The target is a BTB domain-containing protein from the fungal family Orbiliaceae, possibly a single domain of it. Its binding site is mostly helical, with hydrophobic side chains flanked by charged ones.

Target sequence: MSFKETPFYTFAPPDITIVAKDQAFRVHDYVLSPQSEFFKTALQSETKEAYERCIKISEIQPNVMTEVLNWLYRAPLTSPLDTGDTAFSTSSVAKMKEILQAHEFLQIKGATREYCKFIEDELQKLGTDPTVRHPREDGNGTFLTFHRNYTSNIAELLNEIYRSGCTVSKEAIARLIATISYDNNGNECRLSRFATAVEKLQDPDGRFFRDISLALIALRMAR

Starting minibinder: MKPRRLKFVDDDGREFAKTFYSDEDMEEFVEEKFDSLSLASKYNLPYIFYEYAQDAIYDFENE

A model of the two together, with the target as the first chain:
Amino acid sequence: MSFKETPFYTFAPPDITIVAKDQAFRVHDYVLSPQSEFFKTALQSETKEAYERCIKISEIQPNVMTEVLNWLYRAPLTSPLDTGDTAFSTSSVAKMKEILQAHEFLQIKGATREYCKFIEDELQKLGTDPTVRHPREDGNGTFLTFHRNYTSNIAELLNEIYRSGCTVSKEAIARLIATISYDNNGNECRLSRFATAVEKLQDPDGRFFRDISLALIALRMAR
Amino acid sequence: MKPRRLKFVDDDGREFAKTFYSDEDMEEFVEEKFDSLSLASKYNLPYIFYEYAQDAIYDFENE
């Protein structure tokens, strides 16, 4: 039985242990409780966990907990564009969705809105950063290579923004769709792959499907 | 644009058709009537409009 322990540092020694699956994090009440109603409530309860100052969270994977704690300690966020050889890999997108879900689960003040804004900003780089939009050249290029399923992975990220209660403008979505459909892969399949990915997603409020529809109309109007 | 006649179902289950004479007519319809559509019609809207946008993407690439 092994047990990883990851310390976080301030001017004070850590006074709380968080256990996510098989990894422990040594952290600070005064960093967590003001920002998270979950931790505030858990640490003020009359439970064994509060008395021992050891909170077990089985719902959150250790690599996701690391990113959430980094956010709480004001560390830089990990971009889906900086994940090795391919942009918007399935694993990177899954992790970002899990981070959004973890922010909600832990009731961290403002984190959902700020993380949704971060995701939107990273998506907008697809239309504004020339090094991101261009395919990798014959070994001498500086351009990113996109994951083969990046179209559906991007649709899933957009939907997750909406499921988190945030939105993206129809014009930004239209520009994104045009960017990901143009000359990166076979043209005839790319827009239909995006539409197929959208069709499989859930949208209980209808706001995502409404804005996608408006974005598709806006794409035609922008010509 | 060419007039487009599309079929929908409202939230009472009644079928109806709407003819669109411009992109603005389509935009106005979605903005005003989306909430009154059945779930099935709401879920089909992105697919219906991707065919429309696909024509725009195709034309752009062949300029």

Every structure here, and every gain or loss in binding, was computed rather than measured. Binder residues run from 1 to 63, and all higher numbers belong to the target. Each design was built on and compared with the best so far, called the reference.

## Design 1: Met26, Glu31 and Ala53

The edits were methionine 26 to serine and glutamate 31 to glutamine in the binder's first helix, and alanine 53 to phenylalanine in its second. Met26 had rested on Ile217 and Ala53 on Leu216, while Glu31 touched Leu214 and formed a salt bridge with Lys170.

Predicted binding was impaired, and no reliable complex emerged. Crowding by the new ring was one possibility, but the edits could not be separated.

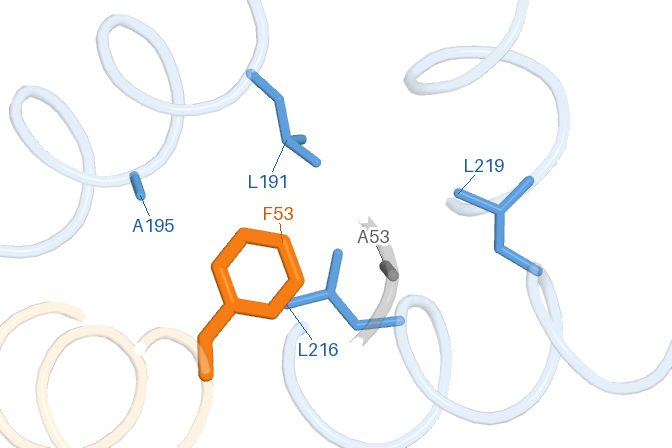
Alanine 53 to phenylalanine, overlaid on the earlier pose, with the old side chain gray, the new one orange, and target Leu191, Ala195, Leu216 and Leu219 blue. Here and below, any dashes link polar atoms that lie close in one sampled model; the text follows the consensus of the predictions, so the two can differ.

## Design 2: Tyr43, Tyr50 and Gln54

Along the second helix, tyrosine 43 went to proline, tyrosine 50 to isoleucine and glutamine 54 to asparagine. Tyr43 had touched Phe209, Tyr50 had covered Leu191, Ser192 and Ala195, and Gln54 had met Leu191.

The combination weakened predicted affinity and left the binder's placement uncertain. Proline, lacking an amide hydrogen, may have disturbed the helix.

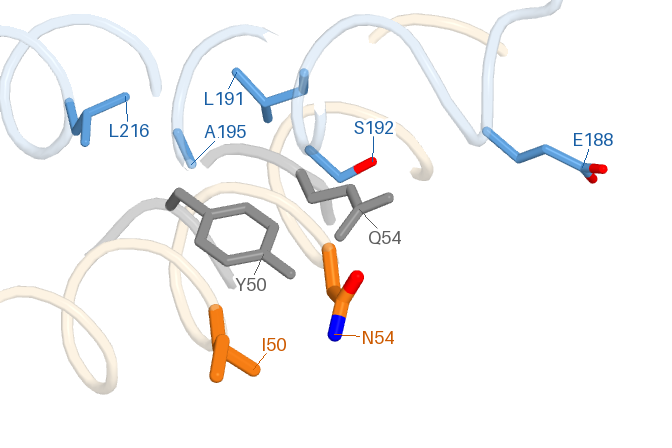
Tyrosine 50 to isoleucine and glutamine 54 to asparagine, overlaid on the earlier pose near Leu191, Ser192 and Ala195.

## Design 3: Phe49, Ala53 and Phe60

This design combined phenylalanine 49 to tyrosine, alanine 53 to valine and phenylalanine 60 to tyrosine. Phe49 had lain across Ser213, Leu216 and Ile217, Ala53 had met Leu216, and Phe60 had grazed Arg223.

Computed binding was far weaker than the reference's, with no dependable pose. A buried hydroxyl at 49 or a branched side chain at 53 could have contributed.

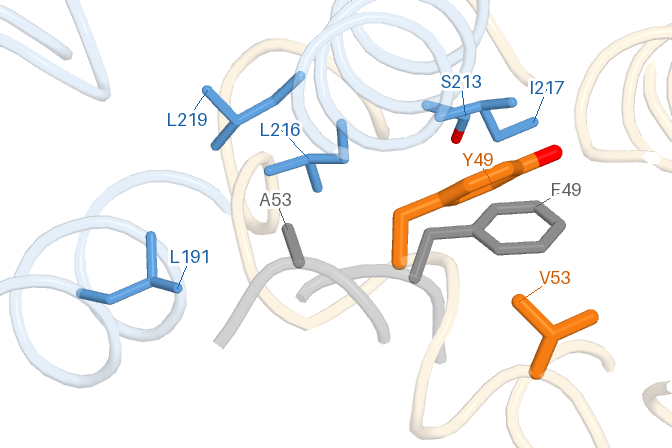
Phenylalanine 49 to tyrosine and alanine 53 to valine, overlaid on the earlier pose near Ser213, Leu216 and Ile217.

## Design 4: Pro46

The single edit was proline 46 to alanine, where the second helix sat against Val198, Phe209 and Ile212.

Introducing alanine raised predicted binding greatly, and this became the reference. Ala46 only brushed Phe194, Phe209, Ile212, Ser213 and Leu216, but the whole binder shifted. Asp35 gained a salt bridge to Arg210, Asp23 reached Arg220 and Leu39 reached Pro204, while Glu31 lost Lys170. Removing proline probably allowed a more regular helix that seated better.

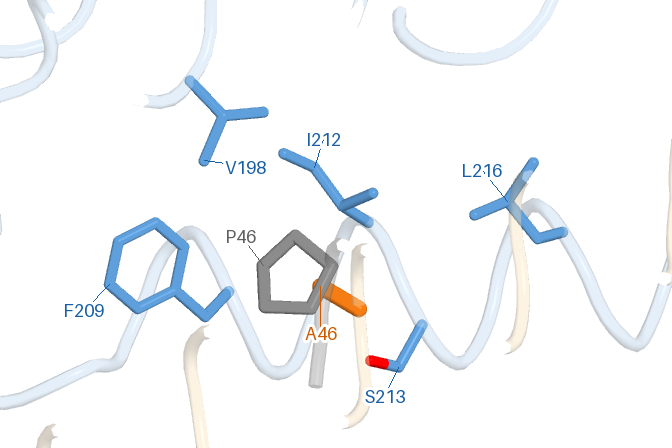
Proline 46 to alanine beside Val198, Phe209 and Ile212.

## Design 5: Lys42, Phe49 and Phe60

Next came lysine 42 to asparagine, phenylalanine 49 to arginine and phenylalanine 60 to tryptophan. Lys42 had touched Phe209 and hydrogen-bonded to the Asp205 backbone. Phe49 still lay on Ser213, Leu216 and Ile217, and Phe60 now met Ala174, Arg175, Ala178 and Leu219.

Modelled binding was severely impaired, and the binder could not be placed reliably. I suspected the charge at 49 most, since hydrophobic neighbours offer arginine little in exchange for its water.

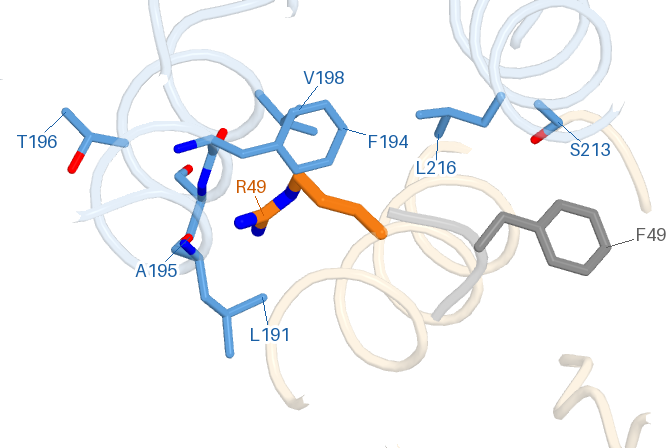
Phenylalanine 49 to arginine, overlaid on the earlier pose near Phe194, Ser213 and Leu216.

## Design 6: Tyr47

Changing tyrosine 47 to leucine replaced a second-helix ring that had contacted Leu191, Phe194 and Ala195.

The edit improved predicted affinity and was carried forward. Leu47 kept Phe194 and Ala195 but gave up Leu191. With no added contact to explain the gain, leucine's stronger helical preference was a plausible cause.

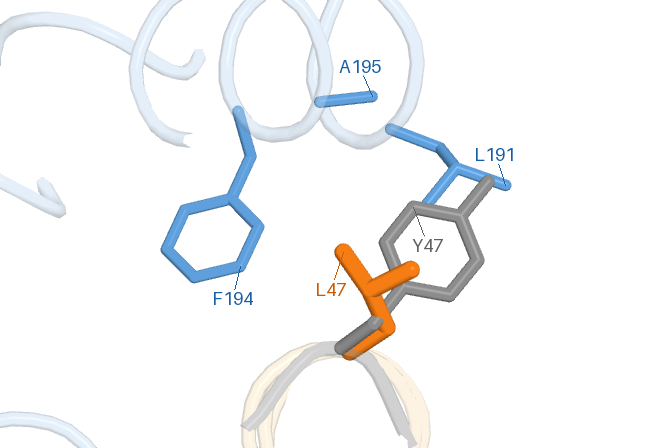
Tyrosine 47 to leucine beside Leu191, Phe194 and Ala195.

## Design 7: Tyr43

The edit was tyrosine 43 to lysine, where the ring had leaned on Val198 and Phe209.

Against the reference, computed binding was much weaker. Lys43 retained Phe209 and hydrogen-bonded to the Glu199 backbone, but left Val198, and Leu47 lost Phe194. In this background, the polar contact apparently did not repay the lost hydrophobic packing.

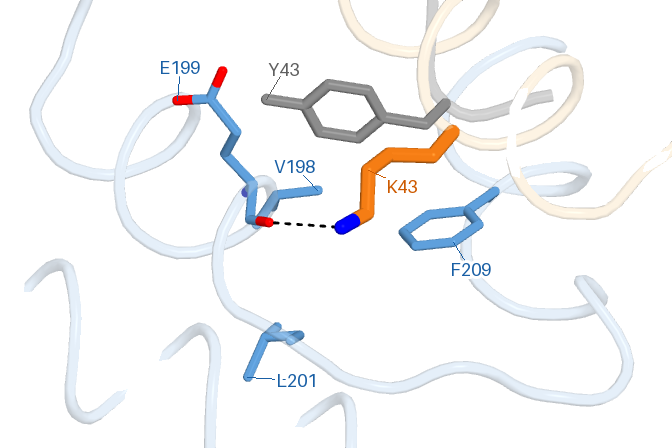
Tyrosine 43 to lysine near Val198, Glu199 and Phe209.

## Design 8: Ala53

Alanine 53 to leucine enlarged a side chain tucked against Leu216 and Arg220.

Introducing leucine lowered predicted binding sharply, leaving no trustworthy pose. Although the chemistry suited Leu216, there was probably too little room.

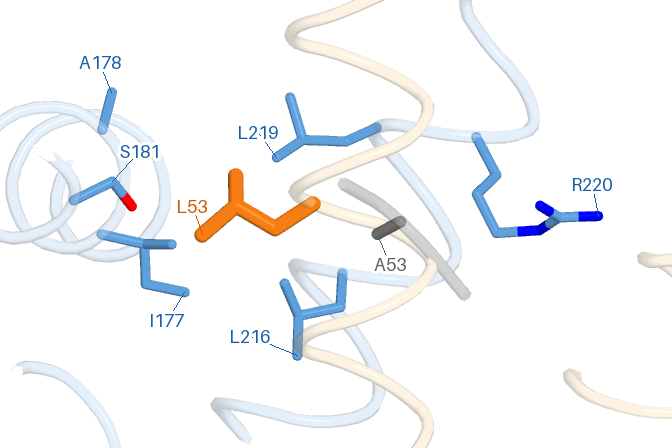
Alanine 53 to leucine, overlaid on the earlier pose near Leu216, Leu219 and Arg220.

## Design 9: Ala53 again

Alanine 53 to glutamine put a flexible, polar side chain at the same spot by Leu216 and Arg220.

Expected binding was badly impaired, and the placement was again uncertain. That two such different side chains fared alike pointed to size as the limit.

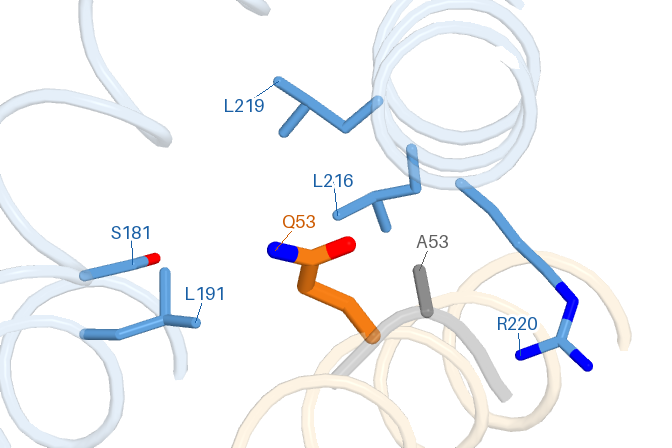
Alanine 53 to glutamine near Leu216, Leu219 and Arg220.

## Design 10: Glu31, Tyr58 and Phe60

The edits were glutamate 31 to alanine, tyrosine 58 to tryptophan and phenylalanine 60 to leucine. Glu31 had skimmed Arg210 and Leu214, Tyr58 had no consistent partner, and Phe60 had met Ala174, Arg175, Ala178 and Leu219.

Together they weakened predicted affinity. Trp58 reached Arg190 and Leu60 made a backbone hydrogen bond to Arg175, but Leu60 missed Ala178, and Ala53 and Ala56 both left Arg220. Peripheral gains may have come at the cost of central packing.

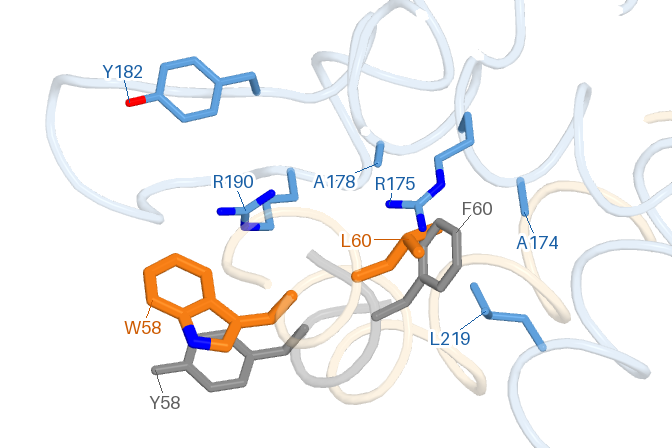
Phenylalanine 60 to leucine and tyrosine 58 to tryptophan near Arg175, Ala178 and Arg190.

## Design 11: Ile57

Isoleucine 57 to asparagine altered a second-helix residue nestled against Ile177, Ala178 and Leu216.

Computed binding fell far below the reference's. Asn57 held no lasting contact, and even distant Tyr43 lost Val198. An amide was presumably a poor substitute for hydrocarbon on this nonpolar patch.

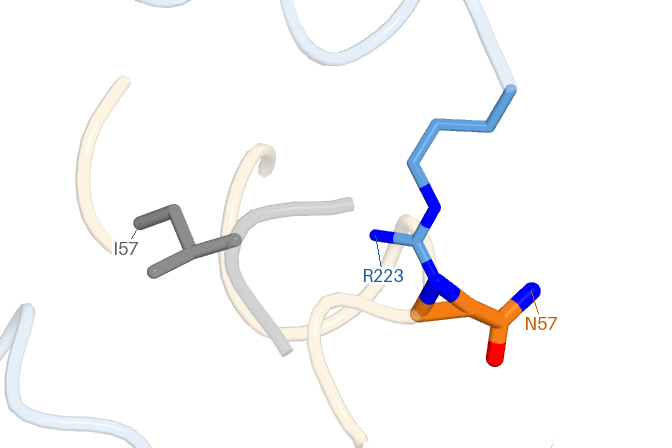
Isoleucine 57 to asparagine with target Arg223, the old binder overlaid on the new pose.

## Design 12: Met26, Tyr43 and Tyr50

This design joined methionine 26 to alanine, tyrosine 43 to lysine and tyrosine 50 to phenylalanine. Met26 had touched Ile217, and Tyr43 had touched Val198 and Phe209. Tyr50 had sat among Ile177, Arg190, Leu191, Phe194 and Leu216, hydrogen-bonding to Ser181 and the Arg190 backbone.

Introducing the three raised predicted binding, and all entered the reference. Ala26 kept Ile217, Lys43 again bonded to the Glu199 backbone, and Phe50 settled among Leu191, Phe194, Ala195, Val198, Ile212 and Leu216. Losing the hydroxyl may have freed the ring to enter this hydrophobic pocket. Since Lys43 alone had been harmful, the gain seemed to need at least one of its companions, though neither was isolated.

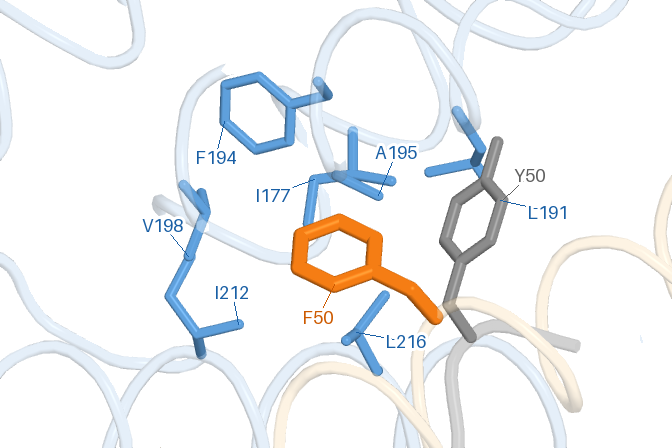
Tyrosine 50 to phenylalanine among Leu191, Phe194, Val198, Ile212 and Leu216.

## Design 13: Arg14, Gln54 and Phe60

Arginine 14, glutamine 54 and phenylalanine 60 each went to glutamate. Arg14, on the second strand, had no regular target partner, while Gln54 touched Leu191 and Phe60 now touched Tyr182.

Predicted binding was essentially unchanged, so the reference stayed. Glu14 remained free, Glu54 grazed Arg190, Leu191 and Ser192, and Glu60 formed a salt bridge with Arg223, perhaps offsetting the packing lost at Tyr182.

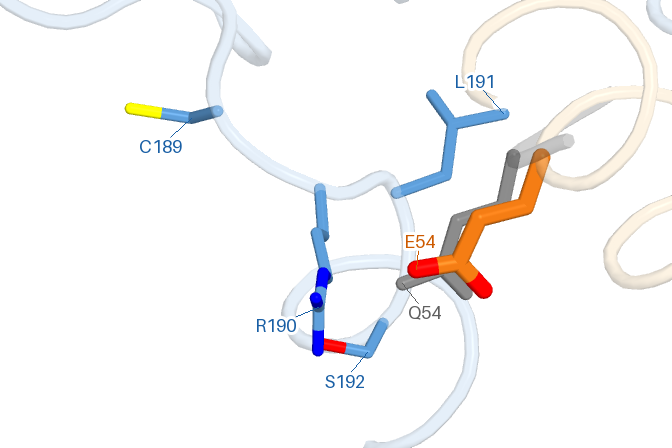
Glutamine 54 to glutamate beside Arg190, Leu191 and Ser192.

## Design 14: Ala46, Phe50 and Ala53

The edits were alanine 46 to asparagine, phenylalanine 50 to serine and alanine 53 to valine. Ala46 had touched Phe209, Phe50 had filled its hydrophobic pocket, and Ala53 had met Leu216.

The set greatly weakened modelled affinity. Asn46 hydrogen-bonded to Ser213 and Val53 reached more neighbours, but Ser50 retained only Leu191 and Leu216. Emptying the pocket was a likely cost, though enlarging either alanine could also have hurt.

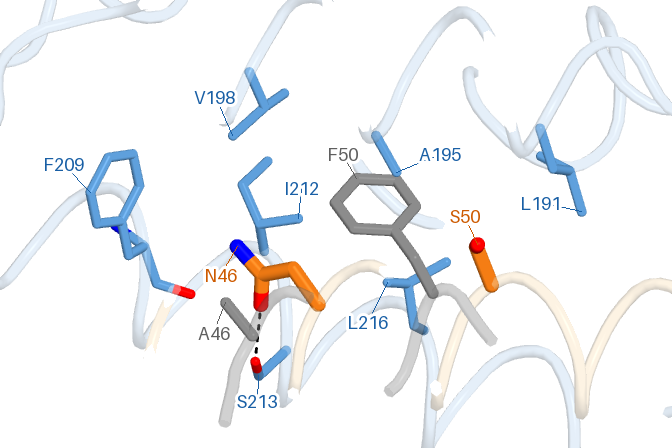
Phenylalanine 50 to serine and alanine 46 to asparagine near Leu191, Ile212, Ser213 and Leu216.

## Design 15: Phe60

Phenylalanine 60 to glutamate was now tried alone, replacing the ring that lay on Tyr182.

Computed binding was about level with the reference, which was retained. Glu60 again paired with Arg223, suggesting that this end of the helix could trade aromatic packing for a salt bridge.

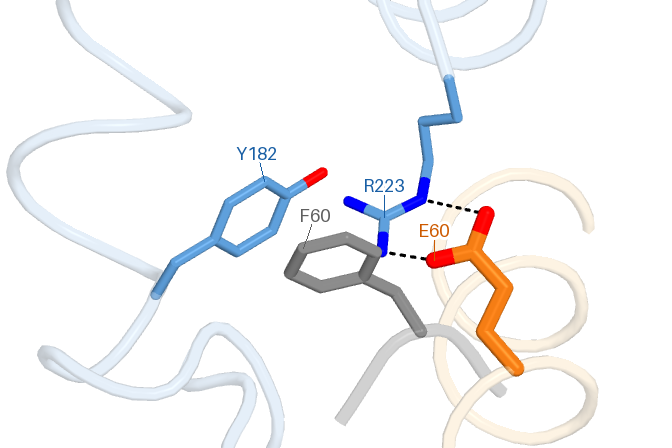
Phenylalanine 60 to glutamate with Tyr182 and Arg223.

## Design 16: Asp23

Aspartate 23 to glutamate lengthened a first-helix residue that touched Met221 and formed a salt bridge with Arg220.

Introducing glutamate lowered predicted binding. The same contacts persisted, so they did not explain the loss, although a longer side chain may cost more to hold still.

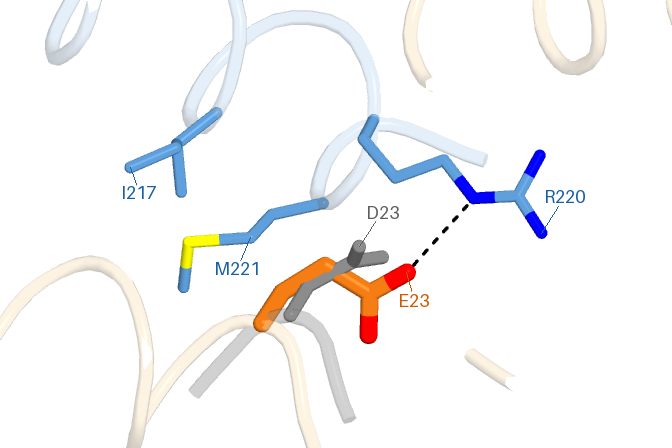
Aspartate 23 to glutamate near Ile217, Arg220 and Met221.

## Design 17: Glu27

Glutamate 27 to leucine removed a first-helix charge that had only brushed Ile217 and Met221.

Expected binding was much the same, and the edit was not kept. Leu27 rested on Met221, perhaps too near the rim to matter.

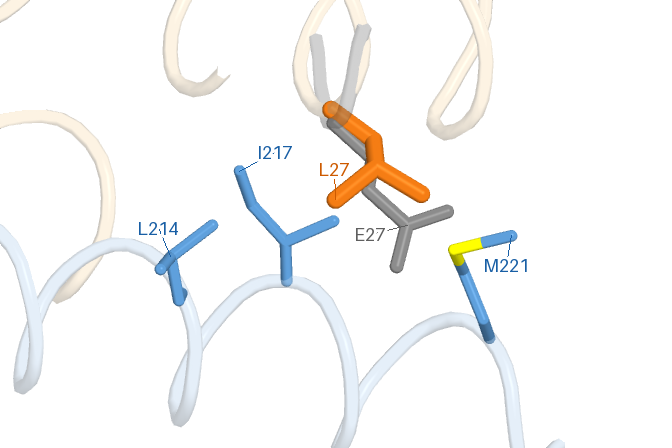
Glutamate 27 to leucine near Leu214, Ile217 and Met221.

## The best design and what the target wants

Design 12 was the best overall, with a confidently modelled interface and far better predicted binding than the start. It carried methionine 26 to alanine, tyrosine 43 to lysine, proline 46 to alanine, tyrosine 47 to leucine and tyrosine 50 to phenylalanine.

Final sequence: MKPRRLKFVDDDGREFAKTFYSDEDAEEFVEEKFDSLSLASKKNLALIFFEYAQDAIYDFENE

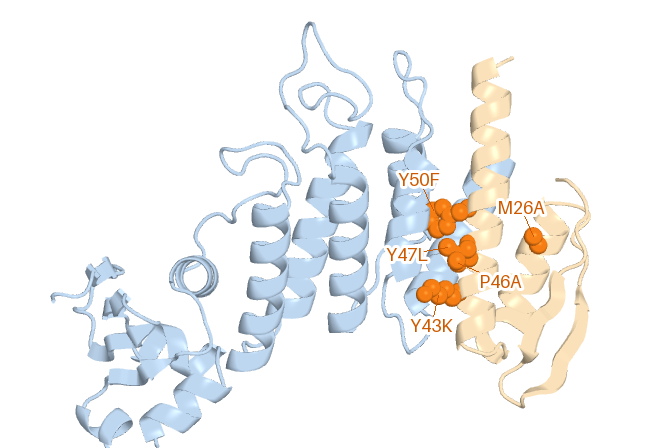
The final complex, with the target pale blue, the binder pale orange and side chains differing from the start as orange spheres.

The predictions favored a hydrophobic face on the binder's second helix: Phe49 across Leu216 and Ile217, Phe50 in the pocket around Phe194, and Ile57 against Leu191 and Leu219. Single edits supported alanine over proline at 46, leucine over tyrosine at 47, and keeping 53 small. At the rim, Asp23 and Asp35 paired with target Arg220 and Arg210, with the shorter acid preferred at 23, while positions 27 and 60 accepted either glutamate or a hydrophobic residue.

The predictions disfavored bulk at 53, a polar residue at 57, and lysine at 43 without its accompanying edits. Replacing Phe49 or removing the ring at 50 also looked costly, although both were seen only in combinations.